A binder to this site on the regulatory protein RecX, from Candidatus Curtissbacteria, has to cover exposed leucine and aromatic side chains while accommodating the charged and polar groups scattered among them. Nothing here was tested at the bench: structures and effects on binding alike were computed.

Target sequence: MPQITAIEPQKRKKGRFNIFLDGKFAFSADESFLVKNHLQIGQELTGLQVEKYIKETELTKLFDASLRFLSFRPRSEKETSQYLAKKIAHHDSIKYKQALASPQISVVIEKLKKYKYLDDLEFAKWWVSSRVKSNPKGLLFIKYELTKKGIAKDIIEKVLSKFPSETTLAKKAIGKKLKLWKKLPPPKLKNKVYLYLRGKGFNYDTAQEIFAFLQRKS

Starting minibinder, 69 residues: MTEREKRIENIRFLLRHARRLLREARAELAEARARGASPEEIADLEESVRLYERPIRNFEAWVRELEAQ

Backbone model:
Amino acid sequence: MPQITAIEPQKRKKGRFNIFLDGKFAFSADESFLVKNHLQIGQELTGLQVEKYIKETELTKLFDASLRFLSFRPRSEKETSQYLAKKIAHHDSIKYKQALASPQISVVIEKLKKYKYLDDLEFAKWWVSSRVKSNPKGLLFIKYELTKKGIAKDIIEKVLSKFPSETTLAKKAIGKKLKLWKKLPPPKLKNKVYLYLRGKGFNYDTAQEIFAFLQRKS
Amino acid sequence: MTEREKRIENIRFLLRHARRLLREARAELAEARARGASPEEIADLEESVRLYERPIRNFEAWVRELEAQ
Repeated sequence: MPQITAIEPQKRKKGRFNIFLDGKFAFSADESFLVKNHLQIGQELTGLQVEKYIKETELTKLFDASLRFLSFRPRSEKETSQYLAKKIAHHDSIKYKQALASPQISVVIEKLKKYKYLDDLEFAKWWVSSRVKSNPKGLLFIKYELTKKGIAKDIIEKVLSKFPSETTLAKKAIGKKLKLWKKLPPPKLKNKVYLYLRGKGFNYDTAQEIFAFLQRKS
Repeated sequence: MTEREKRIENIRFLLRHARRLLREARAELAEARARGASPEEIADLEESVRLYERPIRNFEAWVRELEAQ
């Protein structure tokens, strides 16, 4: 039976320890894990206990990594799953696609959702709000972005139904470009306005409305 | 806002969320103890409390690190 031969504090992380079995590193854990499981130098562990402790500490590491990932900004469930797959692929030296199938990911994701650290509806609300504040995009592009983030269709429809006027956003998006385009004849100005706004995901009616607005002020 | 300031704001949002849920979890545990809930229910509620307490400590430490920069 493997024996705990050392419990060494980690230099950089207060309250975290490296546990060694028969002279070899086995897993890392925090102080609460050591106390909960009564881990002591000289203790003998069954193979099943070792497997359990490795599994539990790996899940805790992934959960904590997810919280750090979330500390930078809100994240979708899909973004978090992809992040976890990258962590597992690197740690286990396997391909990303193989890591994405890991059952550890679903365990961590379900825990994050249970304790309300992940919420795709709240992520979608935040994403739309961020797009309104800077570098405004049209509804088509925002819908595309949310789809890429893995947000369900019904959630996308819910958050976009409350979207403020697309024309107001289009005026904000184009404002700085007007200085570059003021000298253009109306046909060329129309082309520039349509290409620019359509390229940012604004619909045709919005682009037409903005061009008409600009012609009235000229 | 700087990227540092945006991250601090997001962590403070997570802290408010976690602290609210911790208060709710503690209240639920206290109520369950008062009505004599099963040992299994008590253990589940105690785990929920611990699961909020640990992330709160992490979030507080990260805010301190960022504010010291």

The binder met the target with two helices. On the first, R7, N10 and I11 gathered around target S71, while H17 and L21 lay against target K116. On the second, L51 and Y52 met target Y115, P55 and F59 covered target L67 and Y117, W62 lay across target L67, R68 and S71, and R54 formed a salt bridge with target D64. Each step mutated the best binder so far, the incumbent.

The first step was H17->F, and predicted binding went down. The histidine had rested against target K116 and hydrogen-bonded to its backbone. Phenylalanine cannot make that bond, a possible cost in this background, but the variant could not be placed reliably on the target.

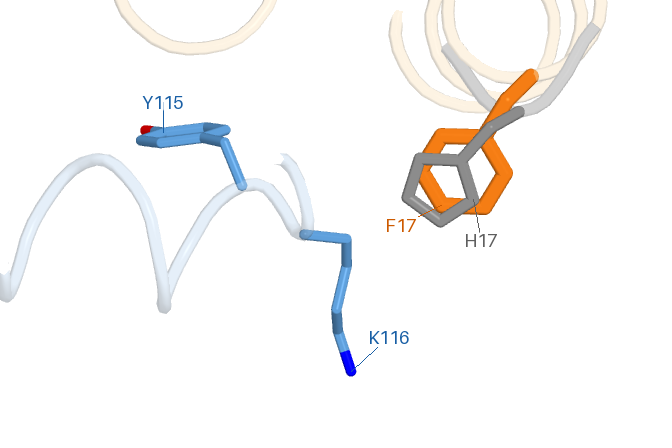
H17->F beside target Y115 and K116, with the old side chain gray, the new one orange and the target's residues blue. Throughout, dashed lines are the polar contacts of just the one model drawn; some don't hold up in repeat predictions, and the text doesn't count them.

The R7->F/N10->Y/Y52->I variant's modelled grip was far looser than before. Binder R7 had hydrogen-bonded to target S71, binder N10 to the backbone of target L70 and S71, and binder Y52 had touched target Y115 and Y117. No dependable structure emerged, and the loss could not be assigned to any one mutation.

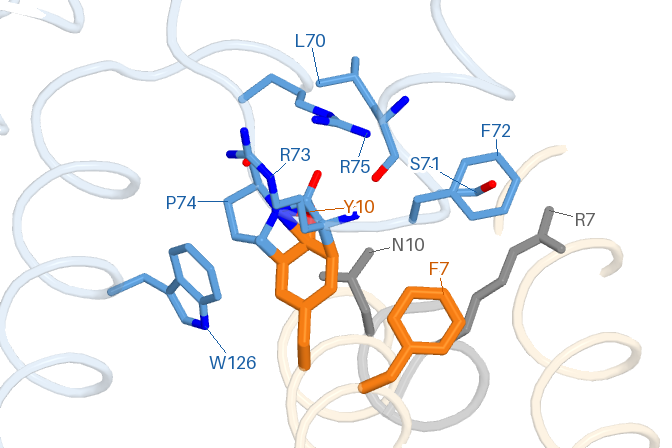
N10->Y and R7->F near target L70, S71, F72 and R73.

In the starting binder, F59->Y reduced predicted binding. The phenylalanine had sat against target L67 and Y117. The new arrangement was uncertain, but tyrosine adds only a hydroxyl, so this spot probably lacked either the room or a partner for it.

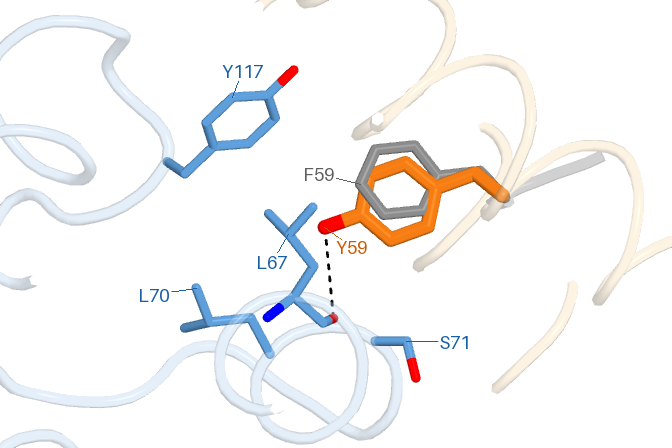
F59->Y among target L67, L70, S71 and Y117.

With F59->D, computed binding went down sharply. Aspartate would remove the ring from target L67 and Y117 and put a charge against a greasy surface. That is a reasonable explanation, although there was no trustworthy model to confirm it.

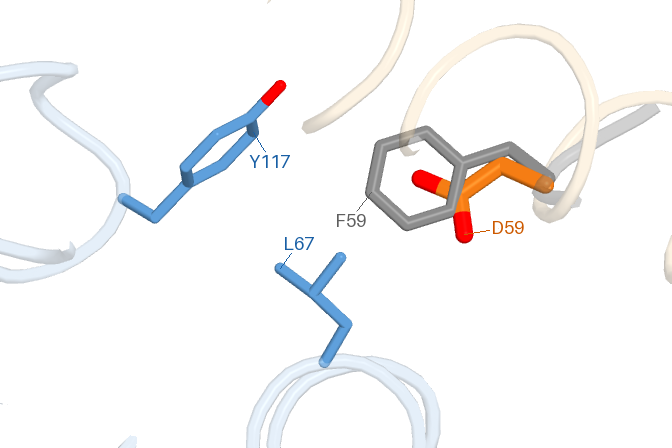
F59->D laid onto the earlier design's pose, with target L67 and Y117.

The R7->W variant's predicted grip was tighter, and it became the incumbent. Arginine had touched target F72 and bonded to S71, but it held a positive charge near target R68. Tryptophan lay against both R68 and F72 and hydrogen-bonded to S71, including its backbone, so it probably exchanged repulsion for useful contact. Elsewhere, binder L14 reached target S71 and binder E65 gained a salt bridge with target R68.

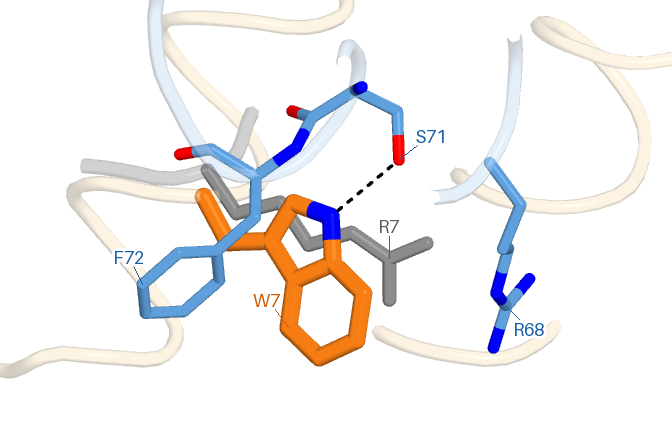
R7->W with target R68, S71 and F72.

In this new incumbent, W62->E reduced expected binding. Glutamate formed a salt bridge with target R68 and a hydrogen bond to S71, but gave up the indole's cover of target L67, R68 and S71. The new contacts of binder L14 and E65 also disappeared, among other shifts. The polar bonds apparently did not repay the loss of a broad ring.

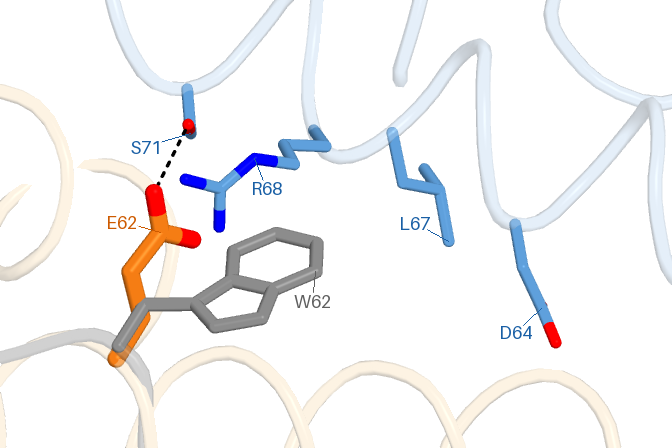
W62->E with target D64, L67, R68 and S71.

Next came R54->N, and predicted binding fell steeply. In the incumbent, this arginine had paired with target D30 and D64, despite lying near target R16. A short, neutral asparagine could not keep those salt bridges, which likely explains the fall, though its position remained unresolved.

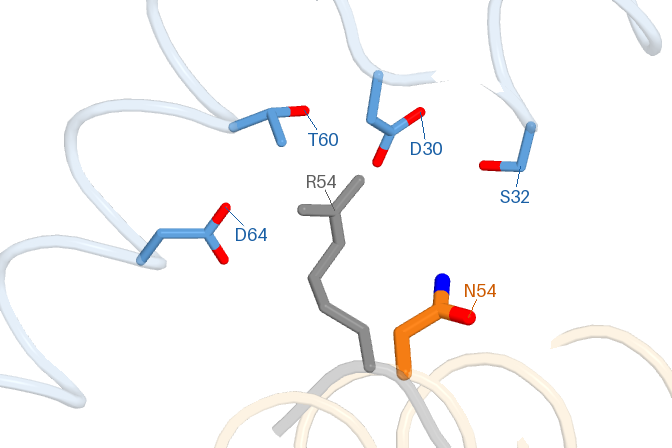
R54->N near target D30, S32, T60 and D64.

The L14->A/H17->S/Y52->F variant's computed hold was much looser than the incumbent's. The original side chains had touched target S71, K116 and Y115, respectively, and each mutation trimmed atoms away. With three changes and no reliable placement, their separate costs stayed unknown.

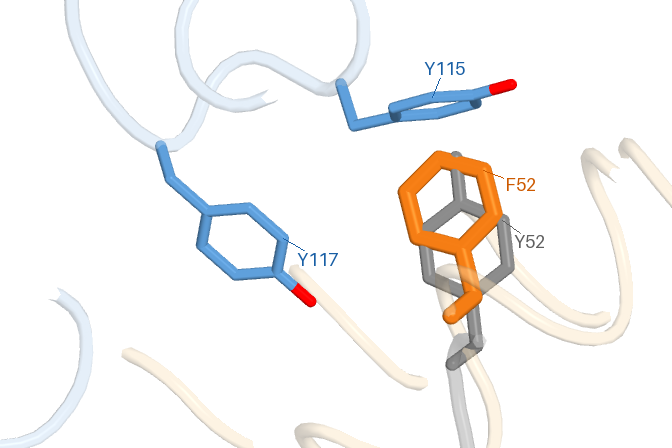
Y52->F beside target Y115 and Y117.

In the same incumbent, I11->T/H17->F/S48->A greatly boosted predicted binding, and all three mutations were carried forward. Binder T11 kept contact with target S71 and added a hydrogen bond to its backbone. Binder F17 lost the histidine's backbone bond but lay against both target K116 and Y117, while binder A48, like the serine before it, only grazed target Y115. Binder Y52 also gained a hydrogen bond to the backbone of target Y115 and contact with Y117. H17->F alone had hurt the starting design, so either its effect depended on the background or its companions outweighed it.

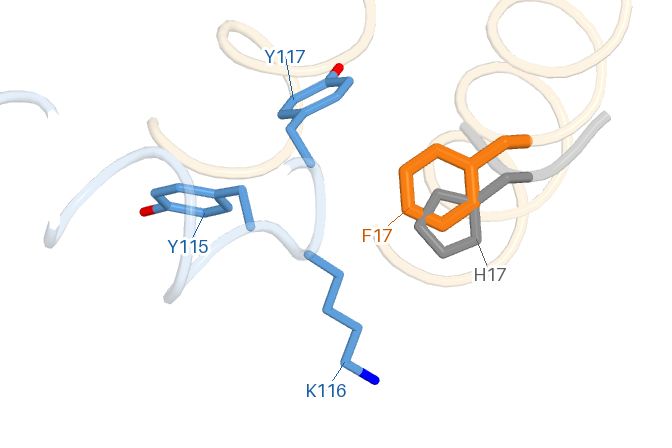
H17->F with target Y115, K116 and Y117.

With E65->R, modelled binding dropped a long way. The glutamate had formed a salt bridge with target R68, and reversing its charge presumably turned attraction into repulsion. The variant gave no convincing complex to inspect.

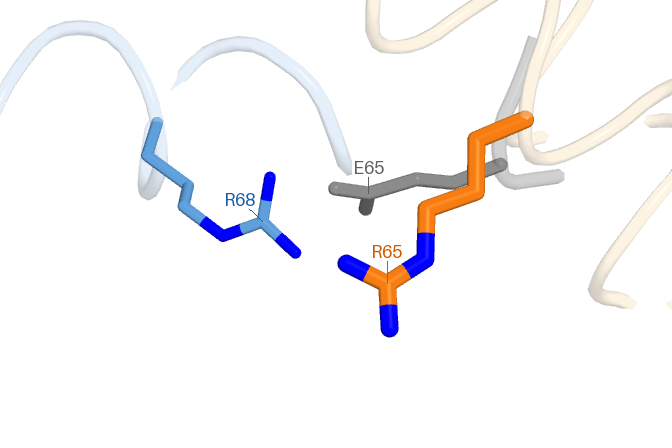
E65->R near target R68.

The F17->L/Y52->R/W62->A variant's predicted grip was far weaker. It removed aromatic rings that had together covered target Y115, K116 and Y117 as well as L67, R68 and S71. Lost surface was a likely cause, but the new geometry was uncertain and no single mutation could be blamed.

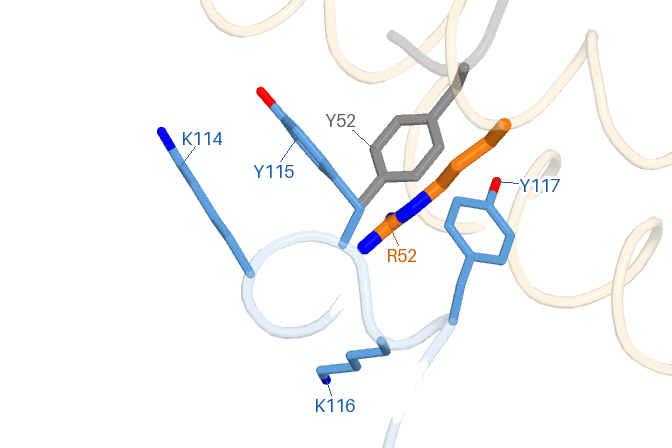
Y52->R with target K114, Y115, K116 and Y117.

In this binder, F59->A strongly reduced computed binding and left the docking in doubt. A methyl group could hardly cover target L67 and Y117 as the ring had. Taken with the tyrosine and aspartate results, this suggested a need for a large, wholly nonpolar side chain.

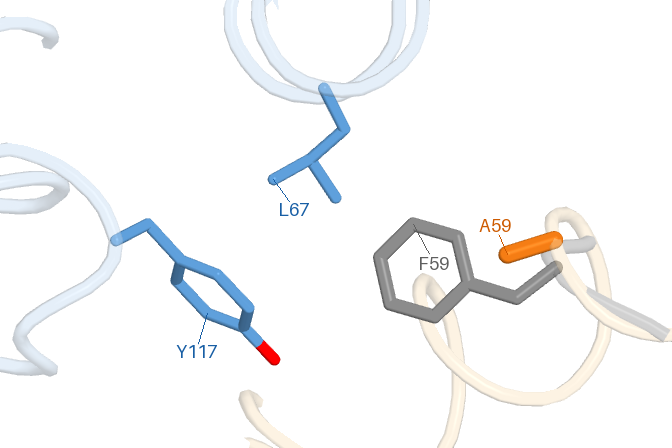
F59->A laid onto the earlier design's pose, beside target L67 and Y117.

The next step was N10->D, and predicted binding went down heavily. Asparagine had hydrogen-bonded to the backbone of target L70 and S71 while touching S71, F72 and R73. Aspartate has nearly the same shape but is charged and cannot donate a hydrogen bond to a backbone carbonyl. Without a reliable structure, that explanation remained an inference.

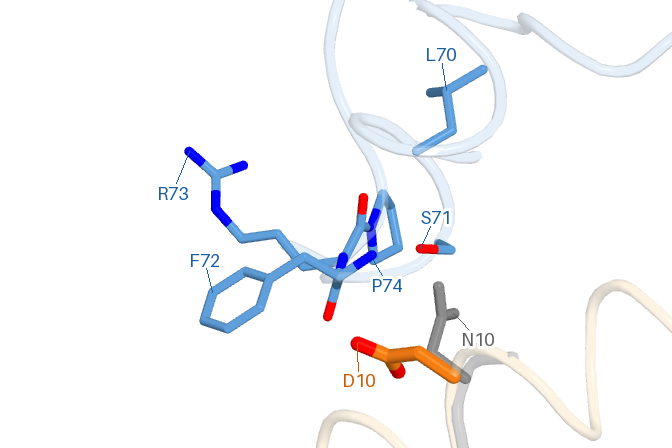
N10->D laid onto the earlier design's pose, with target L70, S71, F72 and R73.

The A48->K variant's expected grip was looser than before. Lysine made fuller contact with target Y115, which alanine had only brushed. The contacts did not explain the loss, although confining a long, charged side chain may have carried a cost.

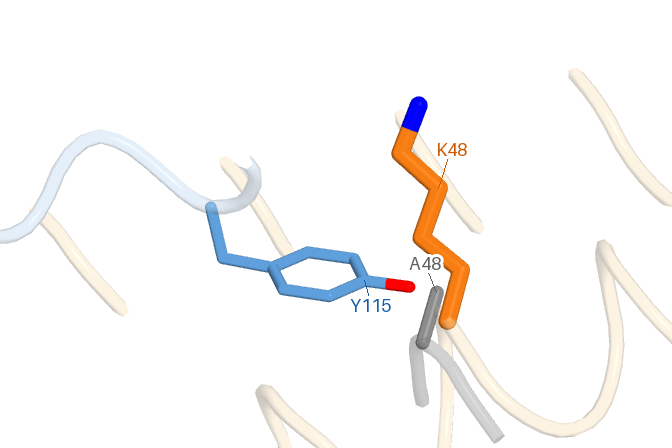
A48->K beside target Y115.

In the same binder, A48->S greatly reduced predicted binding. Serine hydrogen-bonded to target Y115, and binder N58 gained a hydrogen bond to target D64, so the contacts again offered no explanation. This reversion did isolate one part of the earlier triple mutation, showing that alanine mattered in this background. Its stronger preference for a helix is one possible reason.

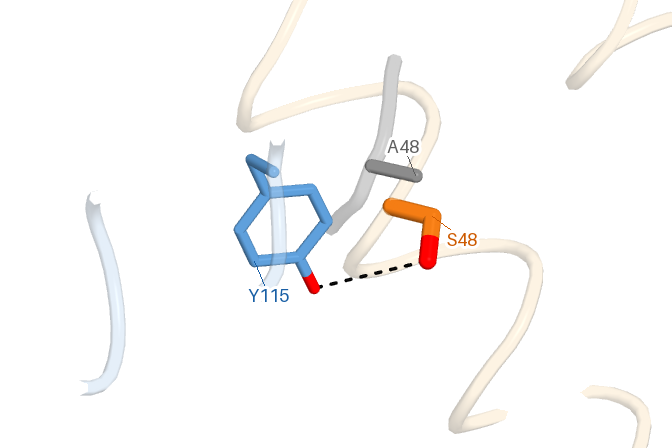
A48->S beside target Y115.

With P55->D, computed binding went up, and the variant became the incumbent. Aspartate kept the proline's contacts with target L67 and Y117 and added a hydrogen bond to Y117. That bond, perhaps helped by removing a proline from the helix, apparently outweighed the like charge of nearby target D64.

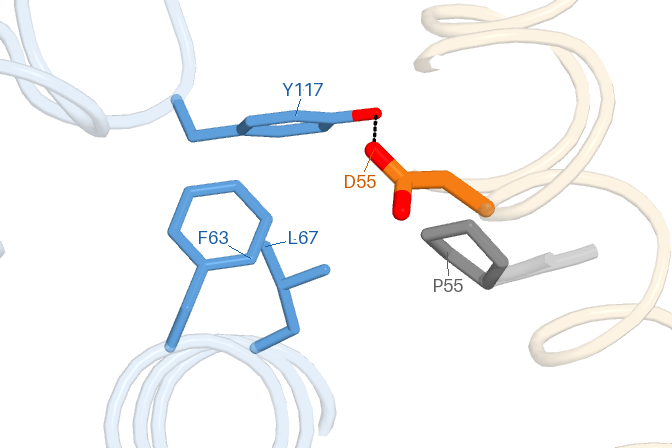
P55->D among target F63, L67 and Y117.

The Y52->L variant's modelled grip was far looser than this incumbent's. Tyrosine had lain against target Y115 and Y117 and hydrogen-bonded to the backbone of Y115. Leucine offers neither ring nor hydroxyl and probably could not do both jobs, though it could not be positioned with any certainty.

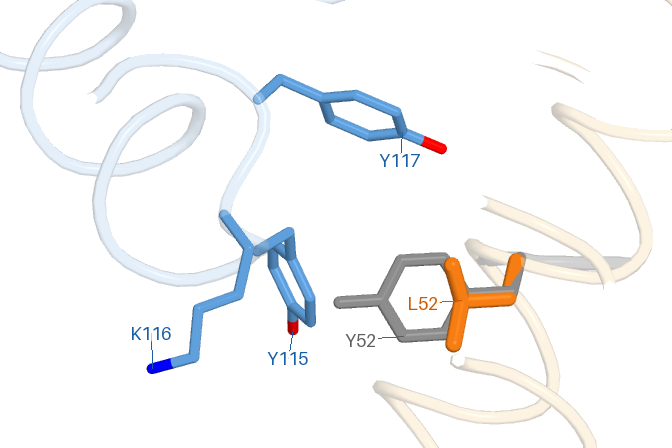
Y52->L laid onto the earlier design's pose, with target Y115, K116 and Y117.

The best design overall carried R7->W/I11->T/H17->F/S48->A/P55->D. It was predicted to bind far better than the start, and its interface was modelled with confidence.

Final sequence: MTEREKWIENTRFLLRFARRLLREARAELAEARARGASPEEIADLEEAVRLYERDIRNFEAWVRELEAQ

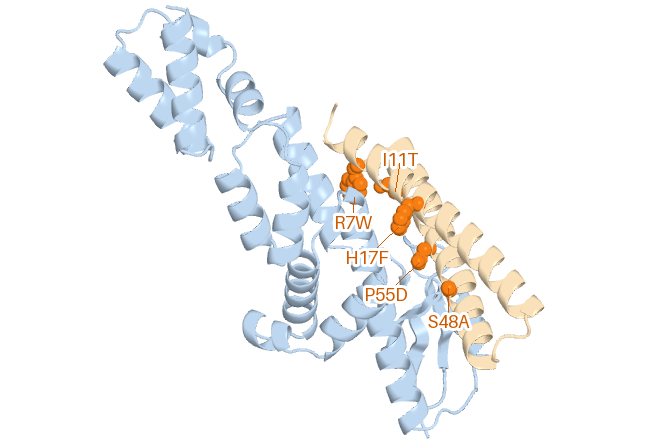
The whole final complex, with the target pale blue, the binder pale orange and the side chains that differ from the start as orange spheres.

The predictions favored a binder that covered this site with aromatic rings: tryptophan at binder position 7 against target R68 and F72, tryptophan at 62 across target L67, R68 and S71, phenylalanine at 59 over target L67 and Y117, and tyrosine at 52 against target Y115 and Y117. Around these they favored well-matched polar groups, with binder N10 bonding to the target backbone near S71 and F72, binder D55 bonding to target Y117, and binder R54 and E65 pairing with target D64 and R68, respectively. Alanine was preferred at binder position 48, while T11 and F17 belonged to the best design without having shown a benefit on their own.

The changes to avoid, by the same predictions, were a positive charge near target R68, an acid at binder position 10, removal of either salt bridge, and smaller or more polar replacements for the rings at binder positions 52, 59 and 62. An added hydrogen bond was no guarantee of better predicted binding, as serine at 48 and glutamate at 62 both showed.